User: The target is the hydrogenase maturation factor HypA from Bacteroidota.

Target sequence: MHELSIAVNIVSELDQIVRKENAVKVVSFTLKIGTLSGIVPEALDFALESAVKETLCEGSTWKIEKEEAMGKCSVCFHEFPMEEIYSPCPVCGAFNPEIIAGQGLKIVSVEIEE

Starting minibinder sequence: QSRREFLQFLLRLAQLYAKGKIDKESALEFAQVLRLRFRDLKDDEPEDLIEEAMRIVENDDDKIEEFIEKIKRLLQ

The predicted pose of the binder on its target:
């Protein structure tokens, strides 16, 4: 459910880009997913294979890249890699980091055929 | 051909589930998508196989590997 819904939304967004540009189809695209996003890359890849059928993305290729999660300490401002959401600052031990990277999904590039 | 394409997608679905890469709810949702995509096949085989896969996912996880081997044999 989660990955399939994500895949459908990605394809819908790509279709809108193609239509806005008066292009023919999507040739390729690259996704970046955060390590704290909860998205399983293999499941998203499989979901995309189904989601592209009968759309302007049909026949396209794609890459799924990972984005390492990063936090910034709210007390000492040290930036550090985060392995889980509740990670204390390794310098001062404070528990309240601001997550500055690695929670989301983005389309980072699209190649279209005009 | 459509029958072979159906079997290949079903095999990948079953393998992802067996590896724990997709959960039960997702596997059932993907099975419904596959049912709709291949609804025009004239044979009862696709529907029968989808029903078997869904029963295994819902109730009989330990039969998933046997099911995978069954699909592999159908693909030759």
């Amino acid at each position: 459910m989660h990955e399939l819904s994500i895949a459908v939304n990605i394809v819908s967004e790509l279709d809108q880009i193609v239509r806005k540009e008066n292009a023919v189809k999507v040739v390729s695209f690259t996704l970046k997913i955060g390590t704290l996003s909860g998205i399983v890359p293999e499941a998203l890849d499989f979901a995309l294979e189904s989601a592209v059928k009968e759309t302007l993305c049909e026949g396209s290729t794609w890459k799924i890249e990972k984005e390492e999660a990063m936090g910034k300490c709210s007390v000492c401002f040290h930036e550090f890699p985060m392995e889980e959401i509740y990670s204390p600052c390794p310098v001062c031990g404070a528990f309240n980091p601001e997550i500055i990277a690695g929670q989301g999904l983005k389309i980072v590039s699209v190649e279209i055929e005009e | 051909q459509s029958r072979r394409e159906f079997l290949q997608f079903l095999l990948r679905l079953a393998q992802l589930y067996a590896k724990g890469k997709i959960d039960k709810e997702s596997a059932l949702e993907f099975a419904q998508v596959l049912r709709l995509r291949f609804r025009d096949l004239k044979d009862d085989e696709p529907e029968d196989l989808i029903e078997e896969a869904m029963r295994i996912v819902e109730n009989d996880d330990d039969k998933i590997e046997e099911f995978i081997e069954k699909i592999k044999r159908l693909l030759q």

Advisor: All structures and outcomes here are computed predictions about the binding interface, not measurements.

User: True or false: a variant with the binder edits Phe9 to Arg and Ile64 to Val would outperform the starting design in binding the target.

Advisor: True, it is predicted to outperform it. In the binder's first helix, Phe9 rests against the target's Phe46. Arg9 keeps that contact, lies against the target's Glu49 in a salt bridge, and donates a hydrogen bond to the target's Ser50. Arginine suits such a spot, with a hydrocarbon stem for the aromatic ring and a charged tip for its polar neighbours.

Binder position 64, in the fourth helix, has no lasting contact with the target as either Ile or Val. Arg9 is the likelier source of the gain, but the edits come together, so neither can be credited alone. Both carry forward into the running best.

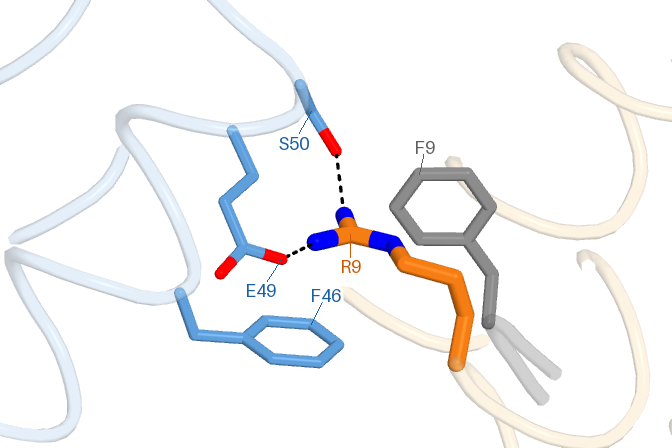
Phe9 to Arg beside the target's Phe46, Glu49 and Ser50, with the old side chain gray, the new one orange and target residues blue. Only one of the repeated predictions is pictured each time, with dashes for its possible hydrogen bonds; only those that persist from model to model count as bonds in the text.

User: Compared with the running best, does the variant with Leu13 to His and Lys21 to Leu have improved binding?

Advisor: No, predicted binding declines sharply, and both edits are dropped. Leu13, in the binder's first helix, sits against the target's Phe46. Lys21, in the following loop, touches the target's Val40 and Glu42 and forms a salt bridge with the latter. The variant cannot be placed reliably on the target, so its contacts are unknown. Histidine brings polarity to a hydrophobic contact, and leucine cannot pair with a charge, so either edit or both could be responsible.

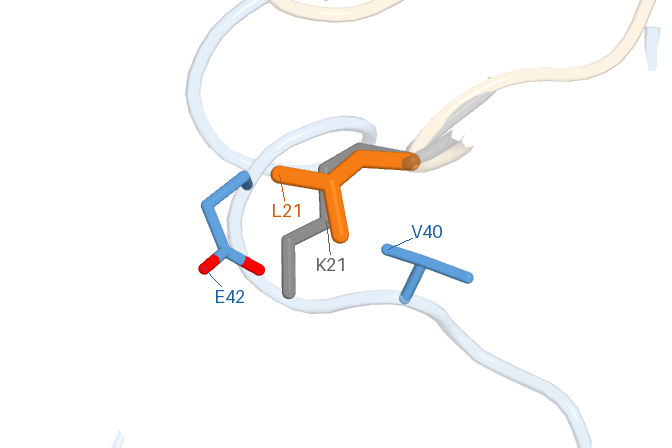
Lys21 to Leu near the target's Val40 and Glu42, with the variant laid onto the earlier design's pose.

User: What does Phe30 to Leu do to affinity for the target?

Advisor: It greatly reduces predicted affinity, so Phe30 stays. From the binder's second helix, its ring nestles against the target's Leu4, Phe46 and Ala47. With leucine there, no dependable binding arrangement emerges. Leucine is still hydrophobic, but it is shorter and branched, which suggests that reach or shape matters at this patch.

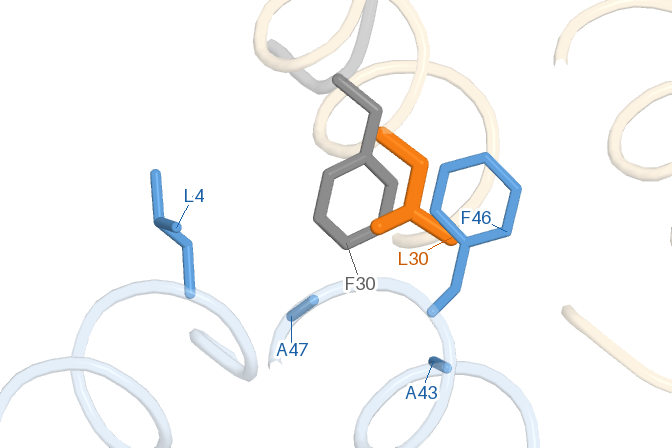
Phe30 to Leu with the target's Leu4, Ala43, Phe46 and Ala47.

User: Should the Glu29 to Ile variant be considered a downgrade from the running best?

Advisor: Yes, a large predicted downgrade, and it is set aside. Glu29, in the binder's second helix, lies against the target's Met1 and Leu4. Isoleucine might seem a natural partner for those nonpolar residues, yet the variant's position on the target becomes uncertain. Perhaps this site needs a flexible side chain whose tip can stay in water, and isoleucine's branching near the backbone fits poorly. The contacts alone do not settle it.

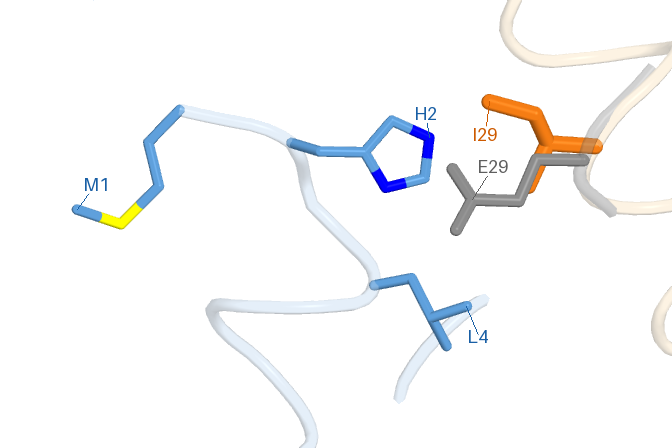
Glu29 to Ile beside the target's Met1, His2 and Leu4.

User: Does Arg12 to Asn make this binder stickier to the target?

Advisor: No, it is predicted to be far less sticky, so Arg12 remains. From the binder's first helix, Arg12 forms salt bridges with the target's Asp45 and Glu49 while leaning on its Phe46. The asparagine variant has no trustworthy docked structure. Being short and neutral, asparagine probably supplies neither the reach to the ring nor the charge that complements this acidic surface.

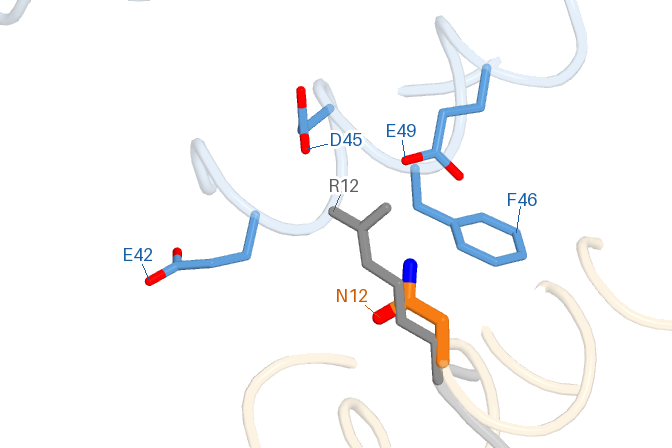
Arg12 to Asn with the target's Glu42, Asp45, Phe46 and Glu49.

User: True or false: the Arg37 to Tyr variant would outperform the running best in binding the target.

Advisor: False, it is predicted to underperform, and Arg37 is kept. This residue in the binder's second helix touches the target's Lys53, putting like charges close together. Tyrosine preserves the contact and removes the repulsion, which sounds helpful. Elsewhere, however, the binder's Arg9 loses its packing against the target's Phe46. That loss may outweigh any local relief.

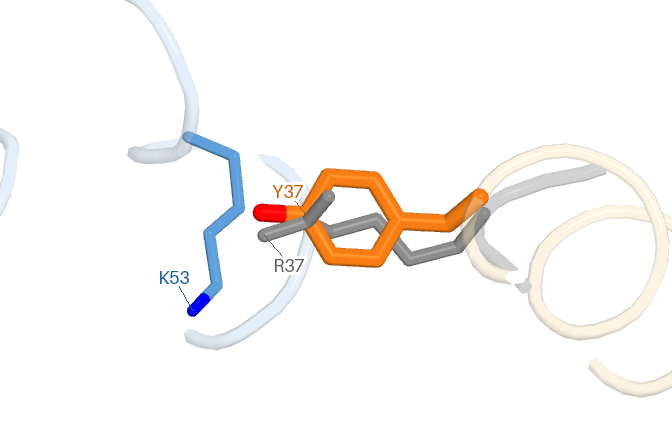
Arg37 to Tyr next to the target's Lys53.

User: Does the Ile22 to Met variant have improved binding compared with the running best?

Advisor: Yes, predicted binding improves, and Met22 joins the running best. In the loop between the binder's first two helices, Ile22 touches the target's Ala43. Methionine holds that contact and also reaches the target's Phe46. Its longer, unbranched side chain plausibly lets the loop cover more of the hydrophobic patch.

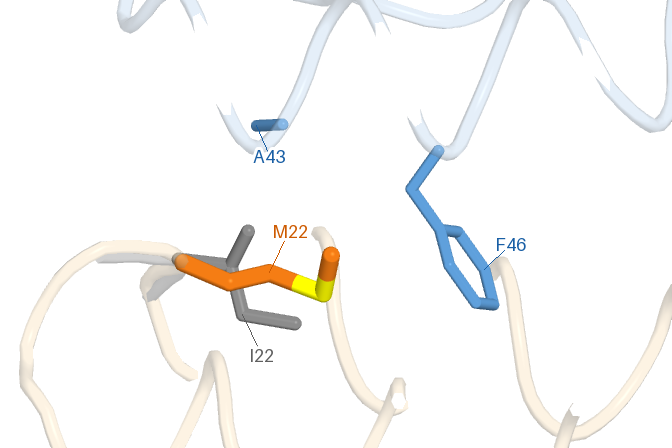
Ile22 to Met beside the target's Ala43 and Phe46.

User: With Met22 now in the binder, what does Phe30 to Leu do to affinity?

Advisor: It again reduces predicted affinity steeply, and is dropped. The binder's Phe30 still meets the target's Leu4, Phe46 and Ala47 in the running best, while the leucine variant again finds no convincing placement. The extra packing from Met22 apparently cannot make up for leucine at this position.

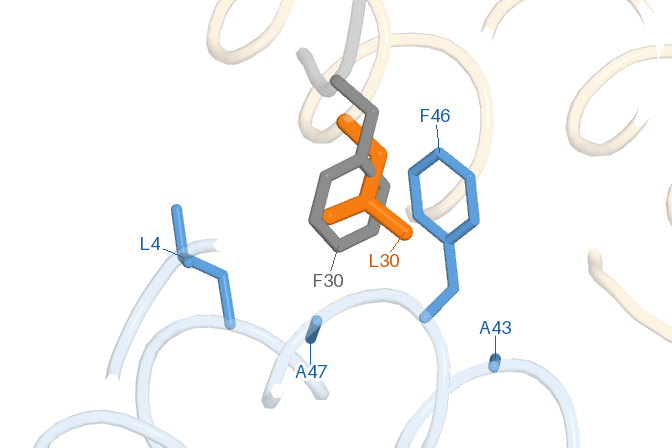
Phe30 to Leu among the target's Leu4, Ala43, Phe46 and Ala47.

User: Is the Phe30 to Gln variant a downgrade from the running best?

Advisor: No, it is a predicted upgrade, and Gln30 carries forward. Glutamine packs against the same target residues as phenylalanine: Leu4, Phe46 and Ala47. So an aromatic ring is not required, and leucine shows that hydrophobicity is not sufficient. Glutamine extends farther than leucine and ends in a flat amide, which may mimic part of the ring while tolerating water better. That is an inference, since the unchanged partners do not explain the gain.

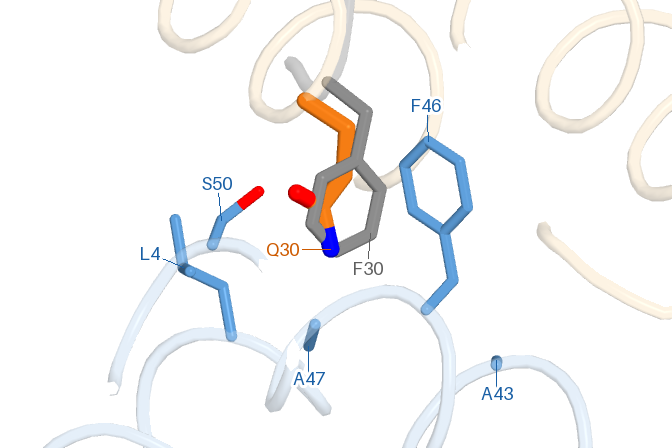
Phe30 to Gln with the target's Leu4, Ala43, Phe46, Ala47 and Ser50.

User: Does Arg35 to Lys make the binder stickier?

Advisor: No, it is modelled as about equally sticky, so the running best stands. Position 35 is in the binder's second helix, but neither side chain engages the target consistently, and the positive charge is conserved. A hydrogen bond from the binder's Ser26 to the backbone of the target's Met1 disappears, with no evident cost.

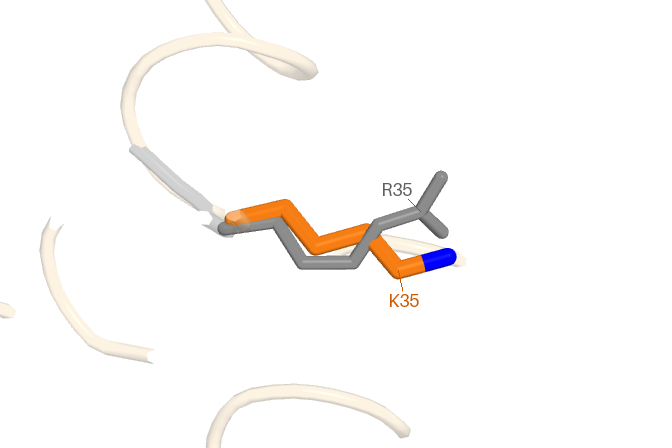
Arg35 to Lys, with no target residue near enough to be drawn.

User: True or false: a variant combining Leu34 to Ile and Arg35 to Lys would outperform the running best.

Advisor: False, the two are predicted to tie, and neither edit is kept. In the binder's second helix, residue 34 only grazes the target's Phe46 as either Leu or Ile, and residue 35 remains out of the interface. The binder's Arg9 stops packing against the target's Glu49, but these conservative edits seem tolerated overall.

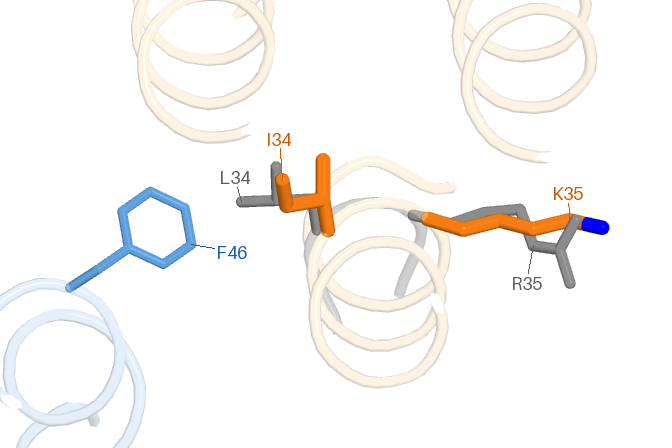
Leu34 to Ile and Arg35 to Lys, shown with the target's Phe46.

User: Compared with the running best, is binding improved in the Asp61 to Pro variant?

Advisor: No, predicted binding is on a par, so Asp61 stays. It sits in the binder's fourth helix, where neither aspartate nor proline makes a persistent target contact. Proline can disrupt a helix, but any local effect here does not appear to reach the interface.

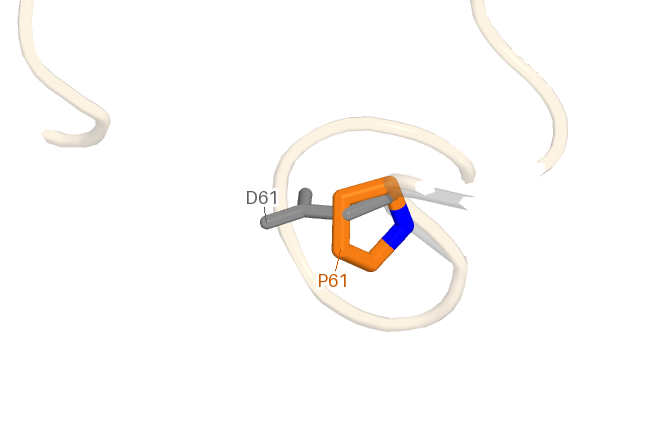
Asp61 to Pro, with no target residue close enough to show.

User: What does Gln32 to Arg do to affinity for the target?

Advisor: It leaves predicted affinity essentially alone and is not adopted. Although position 32 belongs to the binder's second helix, neither glutamine nor arginine finds a stable partner on the target. Added positive charge seems to offer little unless it is placed to meet an acidic residue.

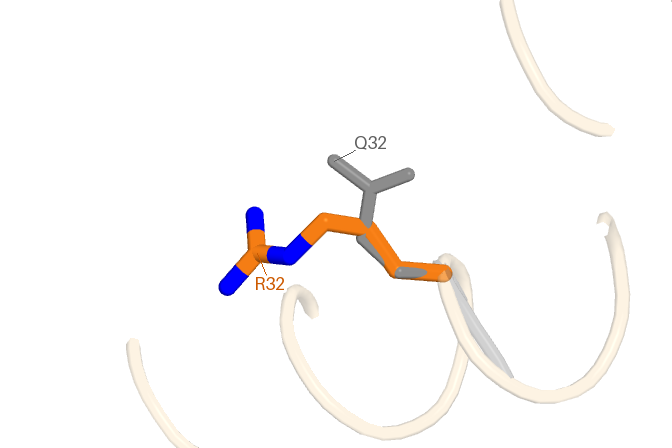
Gln32 to Arg, with no target residue within drawing range.

User: Should Leu34 to Ile on its own be considered a downgrade?

Advisor: No, it is predicted to be essentially a lateral move, and Leu34 remains. Both isomers just brush the target's Phe46, so moving the branch point probably changes little there. The binder's Gln30 loses its contact with the target's Ala47, without a clear effect on the outcome.

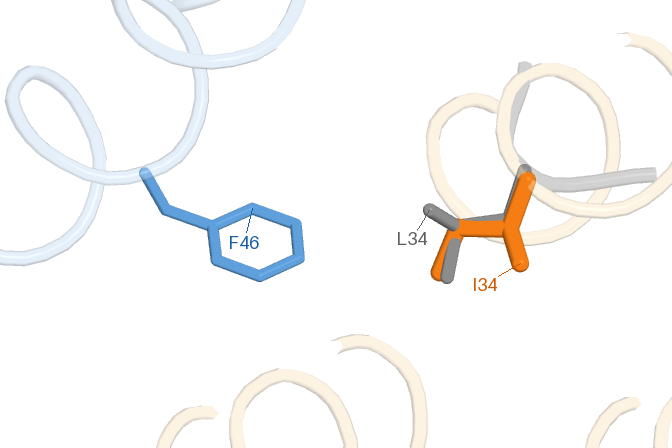
Leu34 to Ile near the target's Phe46.

User: Does Glu25 to Asp make this binder stickier to the target?

Advisor: No, it is expected to be about equally sticky, so Glu25 is retained. Near the start of the binder's second helix, Glu25 lies against the target's His2 and hydrogen bonds to it. Aspartate has the same charge but is one carbon shorter, and it makes no regular contact with the target. The tie suggests that this interaction contributes little, as is common for polar contacts that compete with water.

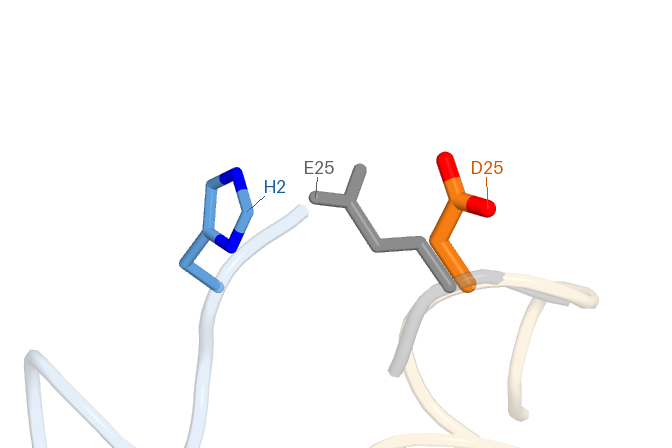
Glu25 to Asp beside the target's His2.

User: True or false: the Gln30 to Arg variant would outperform the running best in binding the target.

Advisor: False, it is predicted to underperform by a wide margin, and Gln30 stays. Glutamine fits against the target's Leu4, Phe46 and Ala47. With arginine, the binder docks differently, and Arg30 instead hydrogen bonds to the backbone of the target's Ser50 and lies against its Lys53. A long, charged side chain is probably hard to accommodate on the nonpolar patch that accepts neutral glutamine.

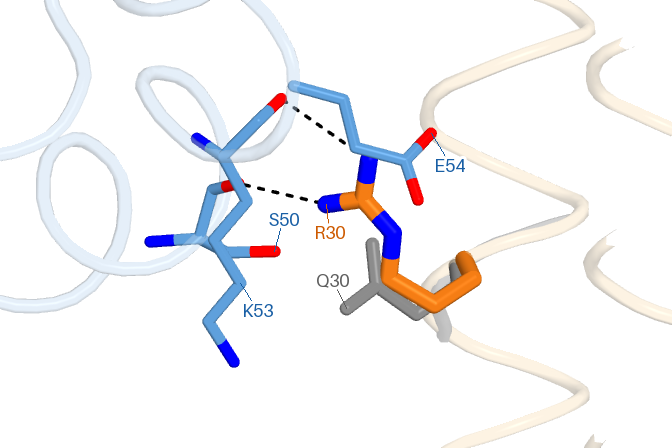
Gln30 to Arg with the target's Ser50, Lys53 and Glu54, the old binder laid onto the new pose.

User: Which design is best overall?

Advisor: It is the one carrying Phe9 to Arg, Ile22 to Met, Phe30 to Gln and Ile64 to Val. It is predicted to bind far better than the starting design, and its interface is modelled with confidence.

Final sequence: QSRREFLQRLLRLAQLYAKGKMDKESALEQAQVLRLRFRDLKDDEPEDLIEEAMRIVENDDDKVEEFIEKIKRLLQ

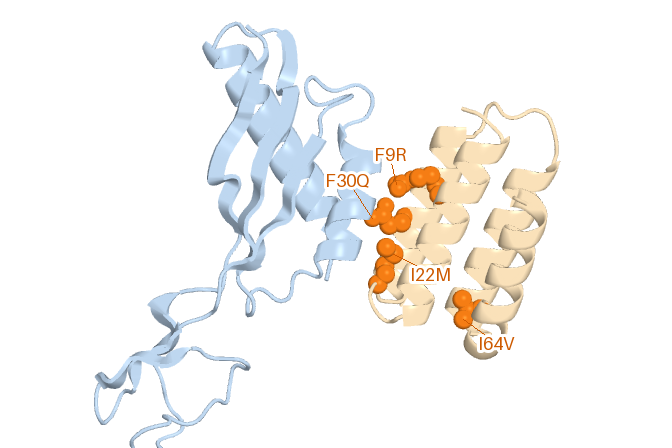
The whole final complex, with the target pale blue, the binder pale orange and the side chains that differ from the start as orange spheres.

User: What does this target want from a binder?

Advisor: The predictions favor close packing around the target's Phe46, supplied by the binder's Arg9, Arg12, Leu13, Leu16, Met22 and Gln30. At binder position 22, they prefer a long, flexible hydrophobic side chain that spans the target's Ala43 and Phe46. Binder position 30 is selective: glutamine does best, phenylalanine is workable, and leucine and arginine fare very poorly.

Around that core, they favor long, positive side chains facing acidic ones. In the final model, the binder's Arg9 and Arg37 pair with the target's Glu49, and its Lys21 pairs with the target's Glu42. The binder's Arg12 also forms salt bridges in an earlier design. At the target's N-terminus, the binder's Asp23 and Ser26 hydrogen bond to the backbone of the target's Met1, and the binder's Glu29 rests on the target's Leu4.

The edits tried at binder positions 25, 32, 34, 35 and 61 make little predicted difference. Beyond leucine or arginine at position 30, the predictions favor avoiding Arg12 to Asn, Glu29 to Ile, Arg37 to Tyr, and the combination of Leu13 to His with Lys21 to Leu.